The target is a disease resistance R13L4/SHOC-2-like LRR domain-containing protein from Pentapetalae.

Target sequence: MTGSLSPSLCKLDKLTTLIVADWKDISGEIPACVTSLPDLRILELIGNKITGQIPENIGQLSKLTVLNLADNKICGSIPASIVNLGKLKHLELSNNQLTGEIPSDIGKLGMDLSHNHLCGPIPNGSPFDHLEASSFSNNDCLCGSPLRTC

Starting binder, a minibinder of 71 residues: ESKSSKGQPGIHISLGEDGDSPYKAEMEIENNVLKLTIRDADTDEVIYELTPKNEDKDDDFKDKKLIITVN

Predicted complex (target, then binder):
Amino acid sequence: MTGSLSPSLCKLDKLTTLIVADWKDISGEIPACVTSLPDLRILELIGNKITGQIPENIGQLSKLTVLNLADNKICGSIPASIVNLGKLKHLELSNNQLTGEIPSDIGKLGMDLSHNHLCGPIPNGSPFDHLEASSFSNNDCLCGSPLRTC
Amino acid sequence: ESKSSKGQPGIHISLGEDGDSPYKAEMEIENNVLKLTIRDADTDEVIYELTPKNEDKDDDFKDKKLIITVN
């Protein structure tokens, strides 16, 4: 239990903000039940040792404005449901172990997906056409603007 | 900006409005271990515990953030 985010966190059903940053002994997985927190607006778990995958149903967080999971050991793909985060303004996933492709149809938002193992074409159009190359740098085989052509 | 060891600017727990919070929190720091306990305000049952450690025993948690806000 110590050094991990237990599922009992989800008993805080009125949670609006959770920020846990730079705790080198915070590990384990993100509890899937966090996707059921109806009022969650800010989820930042930066600079810890979190593992496992982003919960598949992350798109259920209809009020989420910030998702920042940077600087962890999160693996697997970016869930397709992330496109359902209609209020999301910031998606910060840099410095993890994410694989697969970037989902298309992500709405207007700022993002940083650098330093992962992502591959495939960067989607065309907004928001991707407004992002700097540094937001996609240091992945396995990303291509397309603002990076080199595929 | 410098902070005293009693000032923990990155650690902030807000459990709702005065007198209406369904939760109550207790926070202790001893031997570079933060112990956060959140209880049901009516039953006193422990709902959530988090005990992260600070790796530097002389560090006053200045680089850490733990912010929990409920409505």

Everything said here about structure and binding is a plausible estimate from a structure prediction model; none of it has been measured.

The first round carries three mutations, Phe61Tyr/Leu66Asp/Val70Ile. In the starting design, Phe61, in the loop before the last strand, and Leu66, in that strand (strand 6), both rest against the target's Trp23. Val70, near the end of the same strand, lies on the target's Lys14 and Leu15. Shown here is this binder carrying Phe61Tyr/Leu66Asp/Val70Ile, which is predicted to underperform the running best by a wide margin. The starting design therefore stays in place. The model no longer settles on a trustworthy placement for the binder, so the new contacts can't be read. Aspartate puts a negative charge where a greasy side chain met an aromatic ring, which is probably unfavorable, but the three mutations can't be told apart.

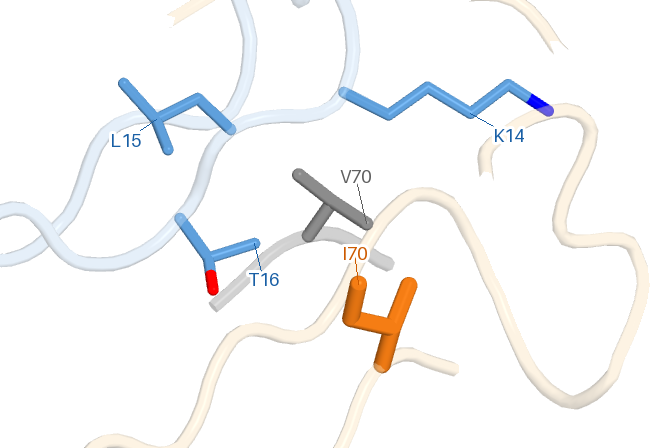
Val70Ile near the target's Lys14, Leu15 and Thr16, with the old side chain in gray, the new one in orange and the target's residues in blue. Here and below, any dashes link polar atoms that lie close in one sampled model; the text goes by what most predictions agree on, which may be fewer bonds.

The next round changes one residue, Pro52Leu. Pro52 sits in strand 5 of the binder and lies against the target's Trp23 and Ile26. Entry for Pro52Leu; relative to the running best, predicted binding improves greatly. The leucine is carried forward. It keeps both contacts, while the binder as a whole shifts: Pro9 now meets the target's Asp22, and the backbone of Gly10 hydrogen-bonds with Ala21 and Trp23. In exchange, the binder's Lys65 gives up its contacts with Ile19 and Ala21. Leucine's larger, flexible, nonpolar side chain probably suits this greasy patch, and as the only mutation it can take the credit.

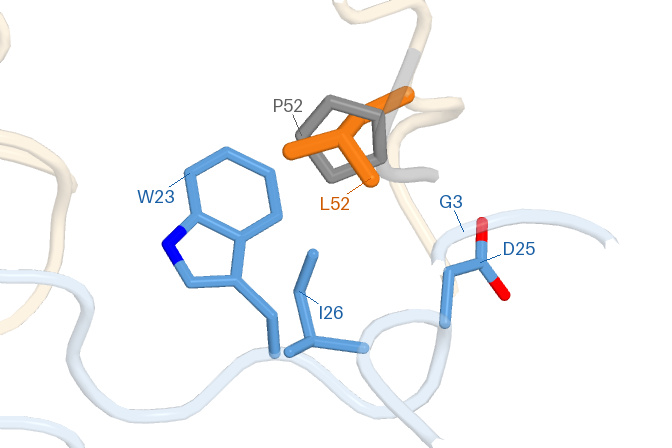
Pro52Leu beside the target's Gly3, Trp23, Asp25 and Ile26.

Position 52 changes again in Leu52Tyr/Glu55Asn. Leu52 covers the target's Trp23 and Ile26, and Glu55, in the loop after strand 5, lies alongside the target's Lys24. In silico, Leu52Tyr/Glu55Asn should lower affinity for the target, and by a large amount. Neither mutation is kept. Tyr52 still reaches Trp23 and Ile26, but Asn55 has only a marginal contact with the target's Asp25. The binder's Ile11 gains Val20, while the backbone of Lys53 loses its hydrogen bond to Asp25. Asparagine lacks the negative charge that glutamate held near Lys24, which may be part of the cost; the tyrosine's share is unknown.

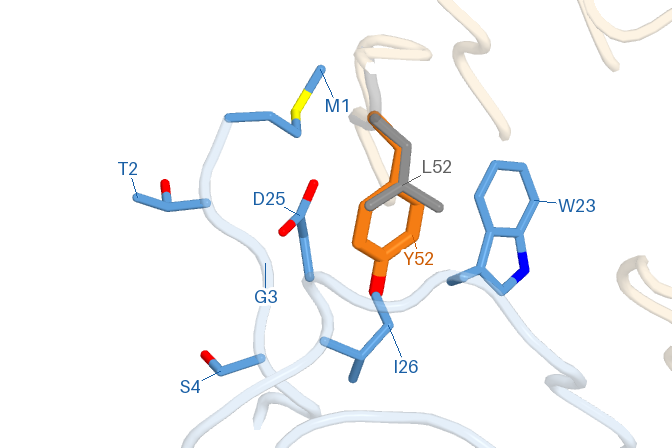
Leu52Tyr with the surrounding target residues, among them Gly3, Trp23, Asp25 and Ile26.

Three strands are altered in Lys6Arg/His12Met/Tyr23Met. Lys6, in strand 1, only grazes the target's Ile46. His12, in strand 2, covers Thr17 and Ile19 and pairs with Ile19 through its backbone. Tyr23, in strand 3, lies on Leu12 and Lys14, and its side chain hydrogen-bonds to Asp13 and to the backbone of Asp13 and Lys14. For Lys6Arg/His12Met/Tyr23Met, the model expects binding to fall sharply. The running best is unchanged. Arg6 finds no lasting contact, Met12 keeps everything His12 had, and Met23 keeps only Leu12. Elsewhere, Ile47 loses Leu12 and the backbone of Lys53 loses Asp25. Methionine has no hydroxyl with which to replace tyrosine's hydrogen bonds, a likely part of the loss, though the round doesn't isolate it.

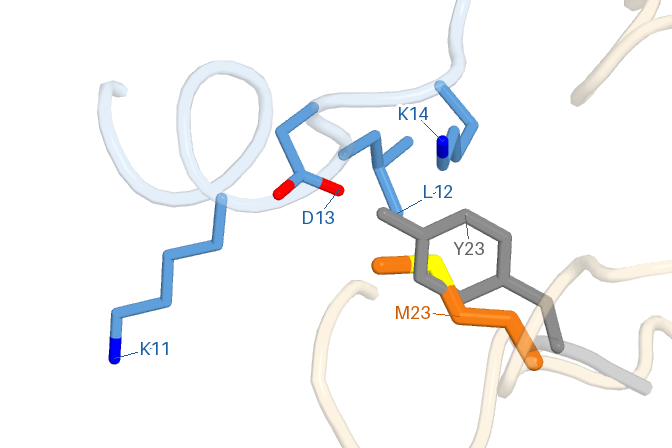
Tyr23Met facing the target's Lys11, Leu12, Asp13 and Lys14.

Next comes Glu1Leu/Ile47Tyr. Glu1, at the start of the binder, is only marginally in reach of the target's His115. Ile47, in strand 5, lies on Lys11 and Leu12. Shown here is this binder carrying Glu1Leu/Ile47Tyr, which roughly matches the running best in predicted binding. The pair is not carried forward. Leu1 now sits near His90 instead, with as weak a contact, and Tyr47 covers the same Lys11 and Leu12. The backbone of Lys53 again loses its bond to Asp25. A tyrosine ring probably offers enough nonpolar surface to stand in for isoleucine here.

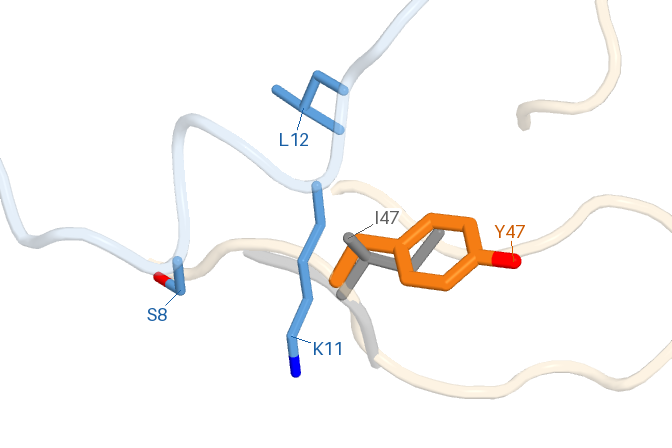
Ile47Tyr against the target's Ser8, Lys11 and Leu12.

The following round is Gly7Thr/Tyr48Phe/Asp58Thr. Gly7, in strand 1, is just within reach of the target's Ile46. Tyr48, in strand 5, covers Ser8, Leu9 and Leu12. Asp58, in a loop, has no lasting contact. Entry for Gly7Thr/Tyr48Phe/Asp58Thr; relative to the running best, predicted binding improves. All three mutations are carried forward. Thr7 hydrogen-bonds to the target's Glu44 and rests on Ile46; Phe48 keeps both leucines but leaves Ser8; Thr58 still touches nothing. Ile11 reaches Val20 and the backbone of Ile47 bonds to Ser8, while the binder's Asp56 loses a salt bridge with Lys24. Phenylalanine, without tyrosine's hydroxyl, may be the better match for two leucines, but the gain belongs to the group.

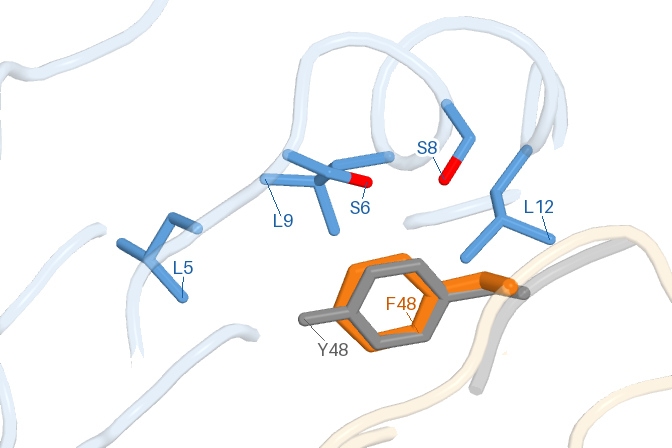
Tyr48Phe among the target's Leu5, Ser6, Ser8, Leu9 and Leu12.

Val33Ile stands alone in its round. Val33 is in strand 4 and has no lasting contact with the target. In silico, Val33Ile should not noticeably alter affinity for the target. The valine stays. Ile33 makes no lasting contact either, so a slightly larger nonpolar side chain away from the interface probably has little to act on.

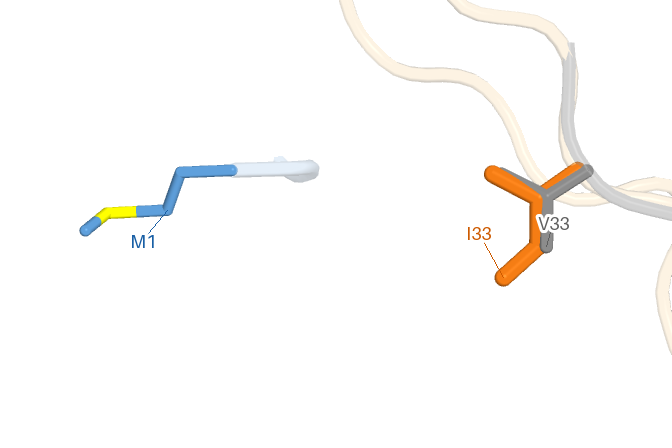
Val33Ile, with the target's Met1 the only target residue drawn.

Ser14Val/Ile38Glu/Phe48Tyr follows. Ser14, in strand 2, pairs with the target's Thr16 and Thr17 through its backbone and lies on Thr17. Ile38, in strand 4, covers Leu12, and Phe48 covers Leu9 and Leu12. For Ser14Val/Ile38Glu/Phe48Tyr, the model expects binding to fall steeply. The running best keeps its original three residues. Val14 has no lasting contact, Glu38 still lies on Leu12, and Tyr48 recovers Ser8 beside the two leucines. The binder also shifts: Leu34 meets Trp23 and Lys65 returns to Ile19 and Ala21, while Thr7 loses Glu44 and Ile46 and Pro9 loses Asp22. A charged glutamate is a poor partner for a leucine, which may contribute, but the mutations can't be separated.

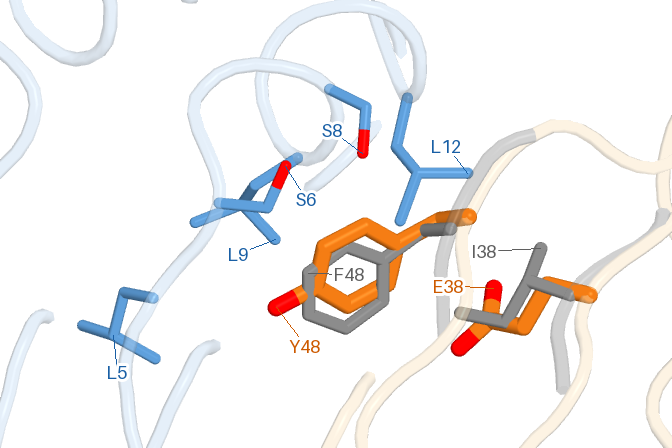
Phe48Tyr and Ile38Glu near the target's Leu5, Ser6, Ser8, Leu9 and Leu12.

Two earlier positions return in His12Glu/Leu52Val. His12 covers the target's Thr17 and Ile19 and pairs with Ile19 through its backbone; Leu52 covers Trp23 and Ile26. Shown here is this binder carrying His12Glu/Leu52Val, which is predicted to bind about as well as the running best. The histidine and leucine stay. Glu12 keeps the backbone pairing and its contact with Ile19 but leaves Thr17, and Val52 keeps both of its partners. Ile11 loses Val20. Valine is smaller than leucine but equally nonpolar, which may be why position 52 accepts it.

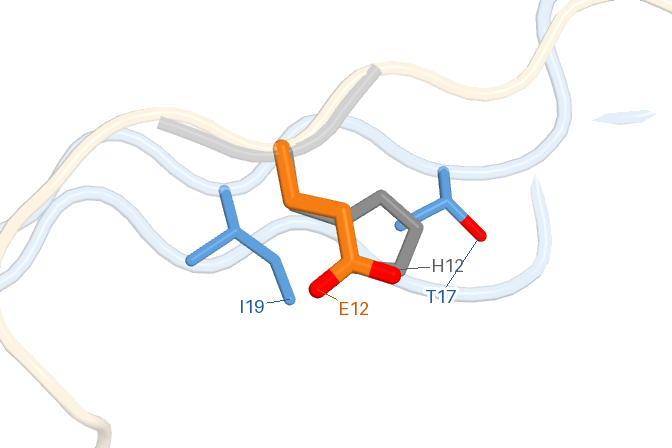
His12Glu beside the target's Thr17 and Ile19.

Thr7Arg is tried by itself. Thr7 hydrogen-bonds to the target's Glu44 and rests on Ile46. Entry for Thr7Arg; relative to the running best, predicted binding persists roughly unchanged. The threonine remains. Arg7 still lies on Ile46 but exchanges the bond to Glu44 for salt bridges with the target's Asp22 and Asp71. The attraction between opposite charges probably makes up for what is lost.

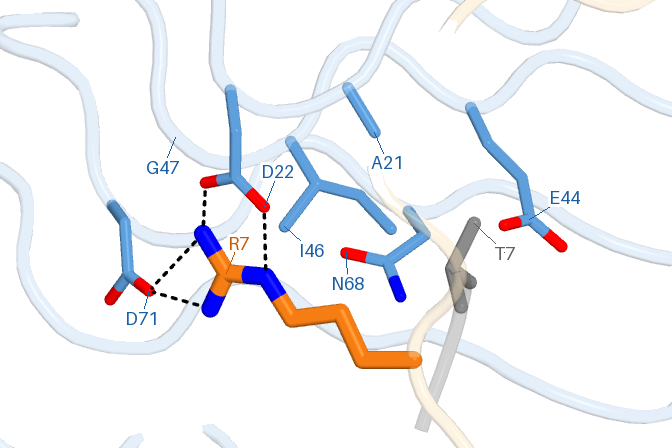
Thr7Arg with nearby target residues, including Asp22, Glu44, Ile46 and Asp71.

Lys6Ile/Asn32Gly changes two residues, one in strand 1 and one in a loop, that have no lasting contact with the target. In silico, Lys6Ile/Asn32Gly should raise affinity for the target. Both mutations are carried forward. Neither new residue touches the target, yet the binder shifts: Leu34 meets Trp23, Leu52 adds Val20 and Lys65 adds Ile19, while Thr7 loses Glu44 and Ile46 and Pro9 loses Asp22. The added nonpolar contacts may account for the gain, but nothing in them shows why these two mutations should bring the shift about.

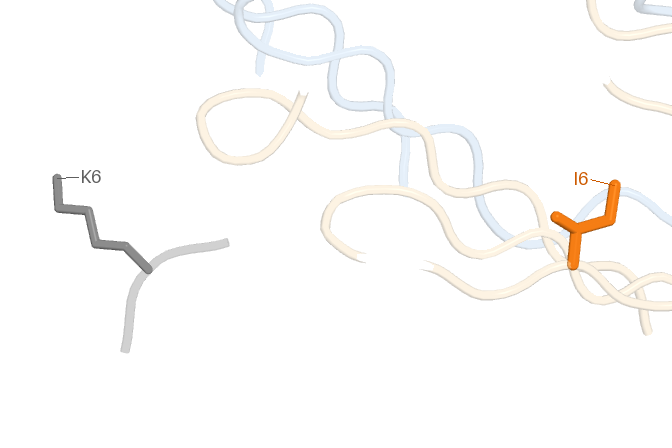
Lys6Ile, where no target residue is close enough to be drawn.

In Ser2Tyr/Ser14Ile, Ser2 lies in the loop at the start of the binder and Ser14 in strand 2; neither has a lasting contact in the running best. For Ser2Tyr/Ser14Ile, the model expects binding to fall. Both serines stay. Tyr2 reaches the target's His90 and Glu92, and Ile14 pairs with Thr16 and Thr17 through its backbone and lies on Thr17. The binder shifts so that Pro9 meets Asp22 and the Gly10 backbone bonds with Ala21 and Trp23, but Ile47 loses Ser8, Leu52 loses Val20 and Lys65 loses Ile19. The new contacts probably don't repay the nonpolar ones given up.

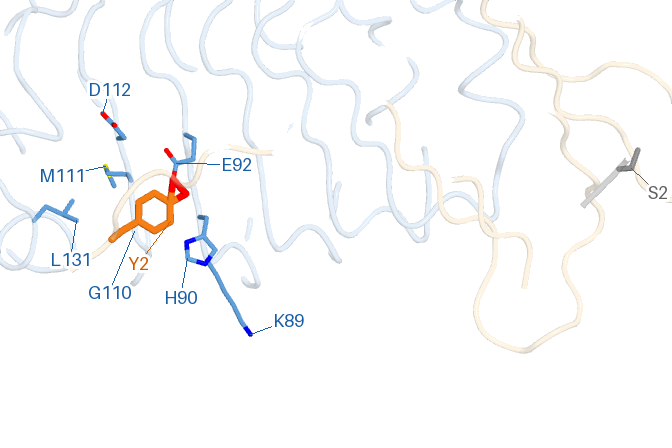
Ser2Tyr near the target's His90, Glu92 and neighboring residues.

Lys57Gly removes a loop lysine that has no lasting contact with the target. Shown here is this binder carrying Lys57Gly, which underperforms the running best in predicted binding. The lysine stays. Gly57 touches nothing either, but the binder shifts much as in the previous round: Pro9 and Gly10 gain Asp22, Ala21 and Trp23, while Leu34 loses Trp23, Leu52 loses Val20 and Lys65 loses Ile19. The mutation takes away a long, positively charged side chain, yet the contacts don't reveal why that matters.

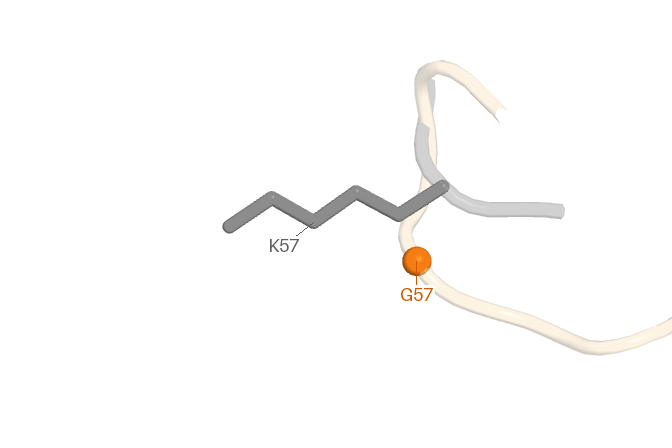
Lys57Gly, with no target residue near enough to be drawn.

A second loop lysine is replaced in Lys62Ser, and it too has no lasting contact. Entry for Lys62Ser; relative to the running best, predicted binding persists about unchanged. The lysine is retained. Ser62 also stays clear of the target, so the lost charge probably had no close partner there.

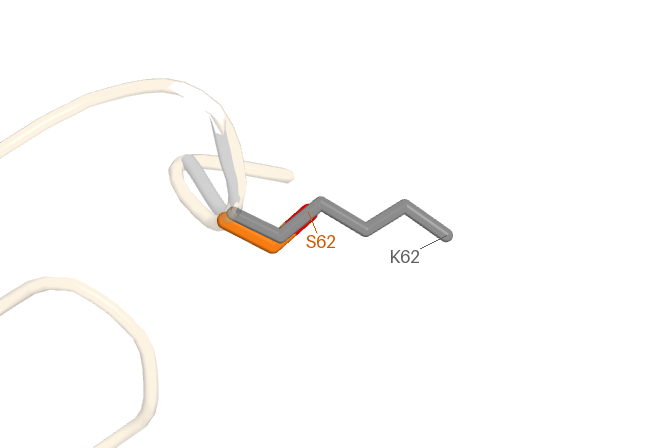
Lys62Ser, with no target residue close enough to be drawn.

Ser2Tyr/Lys57Gly joins two mutations already met, at positions where the running best has no lasting contact. In silico, Ser2Tyr/Lys57Gly should lower affinity for the target. Neither is kept. Tyr2 again finds His90 and Glu92, and the binder shifts as it does with Lys57Gly alone, with the same losses at Leu34, Leu52 and Lys65. The tyrosine's new contacts apparently don't offset the glycine's cost.

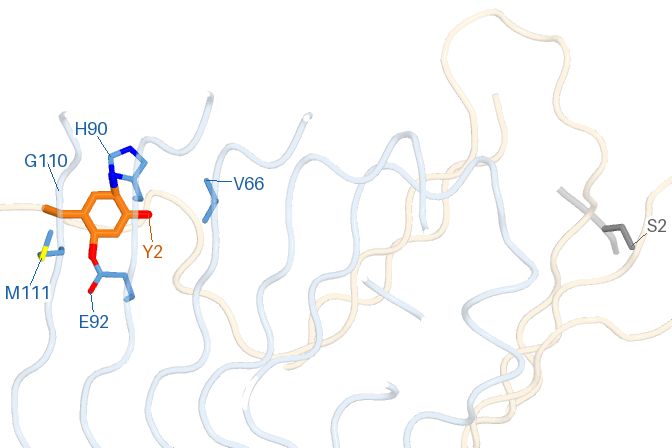
Ser2Tyr near the target's Val66, His90, Glu92, Gly110 and Met111.

Val33Ile/Lys57Gly pairs another two familiar mutations, again at positions without lasting contact. For Val33Ile/Lys57Gly, the model expects binding to fall. The running best stands. The new residues touch nothing, but Leu52 loses Val20 and the side chain of Thr69, in strand 6, loses its hydrogen bonds to the target's Thr16 and Thr17. Since Val33Ile alone makes no clear difference in an earlier background, the glycine is the likelier source of the drop.

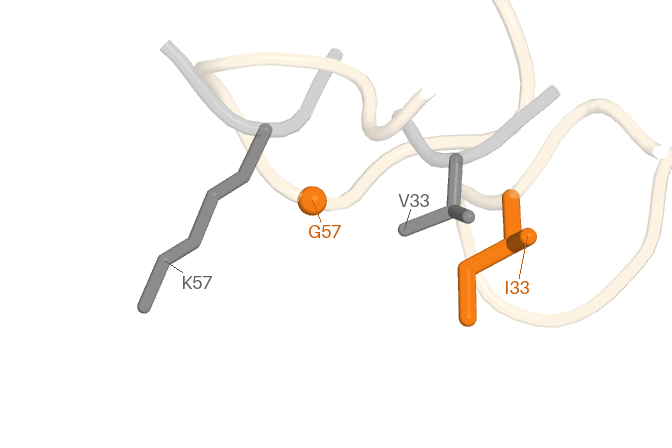
Val33Ile and Lys57Gly, where no target residue is close enough to be drawn.

Ile47Val/Phe48Leu/Asn71Ile alters three contact residues. Ile47 lies on the target's Lys11, with a backbone bond to Ser8; Phe48 covers Leu9 and Leu12; Asn71, the last residue, pairs with Lys14 through its backbone, rests on Thr16 and Asp39, and hydrogen-bonds to Asp39. Shown here is this binder carrying Ile47Val/Phe48Leu/Asn71Ile, which is predicted to fall far short of the running best. None of the three is kept. Val47 holds its contacts and adds Leu12, Leu48 keeps only Leu9, and Ile71 keeps its place but not the hydrogen bond to Asp39. Elsewhere, Tyr23 trades Asp13 for the backbone of Lys11, Leu52 loses Val20 and the Lys53 backbone loses Asp25. Isoleucine's side chain can't hydrogen-bond, a probable part of the loss, though the shares remain unknown.

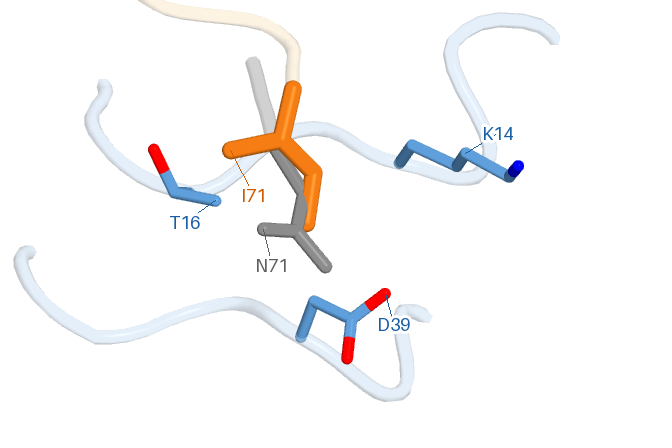
Asn71Ile beside the target's Lys14, Thr16 and Asp39.

The best design overall is thus the one that gained Lys6Ile/Asn32Gly. It also carries Pro52Leu and Gly7Thr/Tyr48Phe/Asp58Thr, and it is predicted to bind far better than the starting design.

Final binder: ESKSSITQPGIHISLGEDGDSPYKAEMEIENGVLKLTIRDADTDEVIFELTLKNEDKTDDFKDKKLIITVN

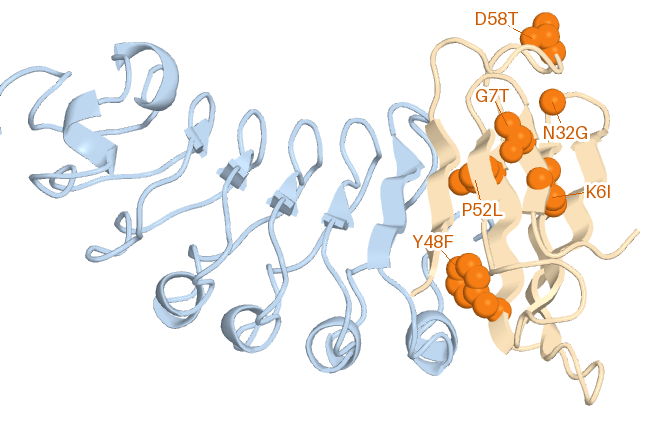
The whole final complex, with the target in pale blue, the binder in pale orange and the side chains that differ from the start as orange spheres.

For this target, the predictions favor a nonpolar core flanked by a few exact polar contacts. Position 52, facing Val20, Trp23 and Ile26, wants a greasy, flexible side chain: leucine clearly beats proline, valine seems tolerated, and tyrosine appears only in a pair that does much worse. Leu34 and Phe61 also meet Trp23. At position 48, over Leu9 and Leu12, phenylalanine is favored, since tyrosine and leucine each appear in groups that lose heavily, though neither is tested alone. Position 47 accepts isoleucine and apparently tyrosine, and position 38 probably wants a nonpolar residue against Leu12.

The polar contacts sit toward the edges. Tyr23 bonds to Asp13 and Asn71 to Asp39, and replacing either with a side chain that can't do so coincides with a large predicted loss, always alongside other mutations. Strand 6 pairs its backbone with the target at Lys65, Ile67 and Thr69, so its course is best left undisturbed; Leu66Asp belongs to the group that loses the confident placement altogether.

Contact alone is a poor guide. Lys57 touches nothing, yet glycine there is predicted to weaken binding by itself and in both pairs, so the lysine is worth keeping. Lys62 and Val33, equally remote, tolerate the single changes tried. New contacts at the rim, such as those of Tyr2, come with no predicted gain. What to avoid, then, is charge against the leucines and Trp23, the loss of the hydrogen-bonding side chains at 23 and 71, and any change that buys outlying contacts at the expense of the nonpolar center.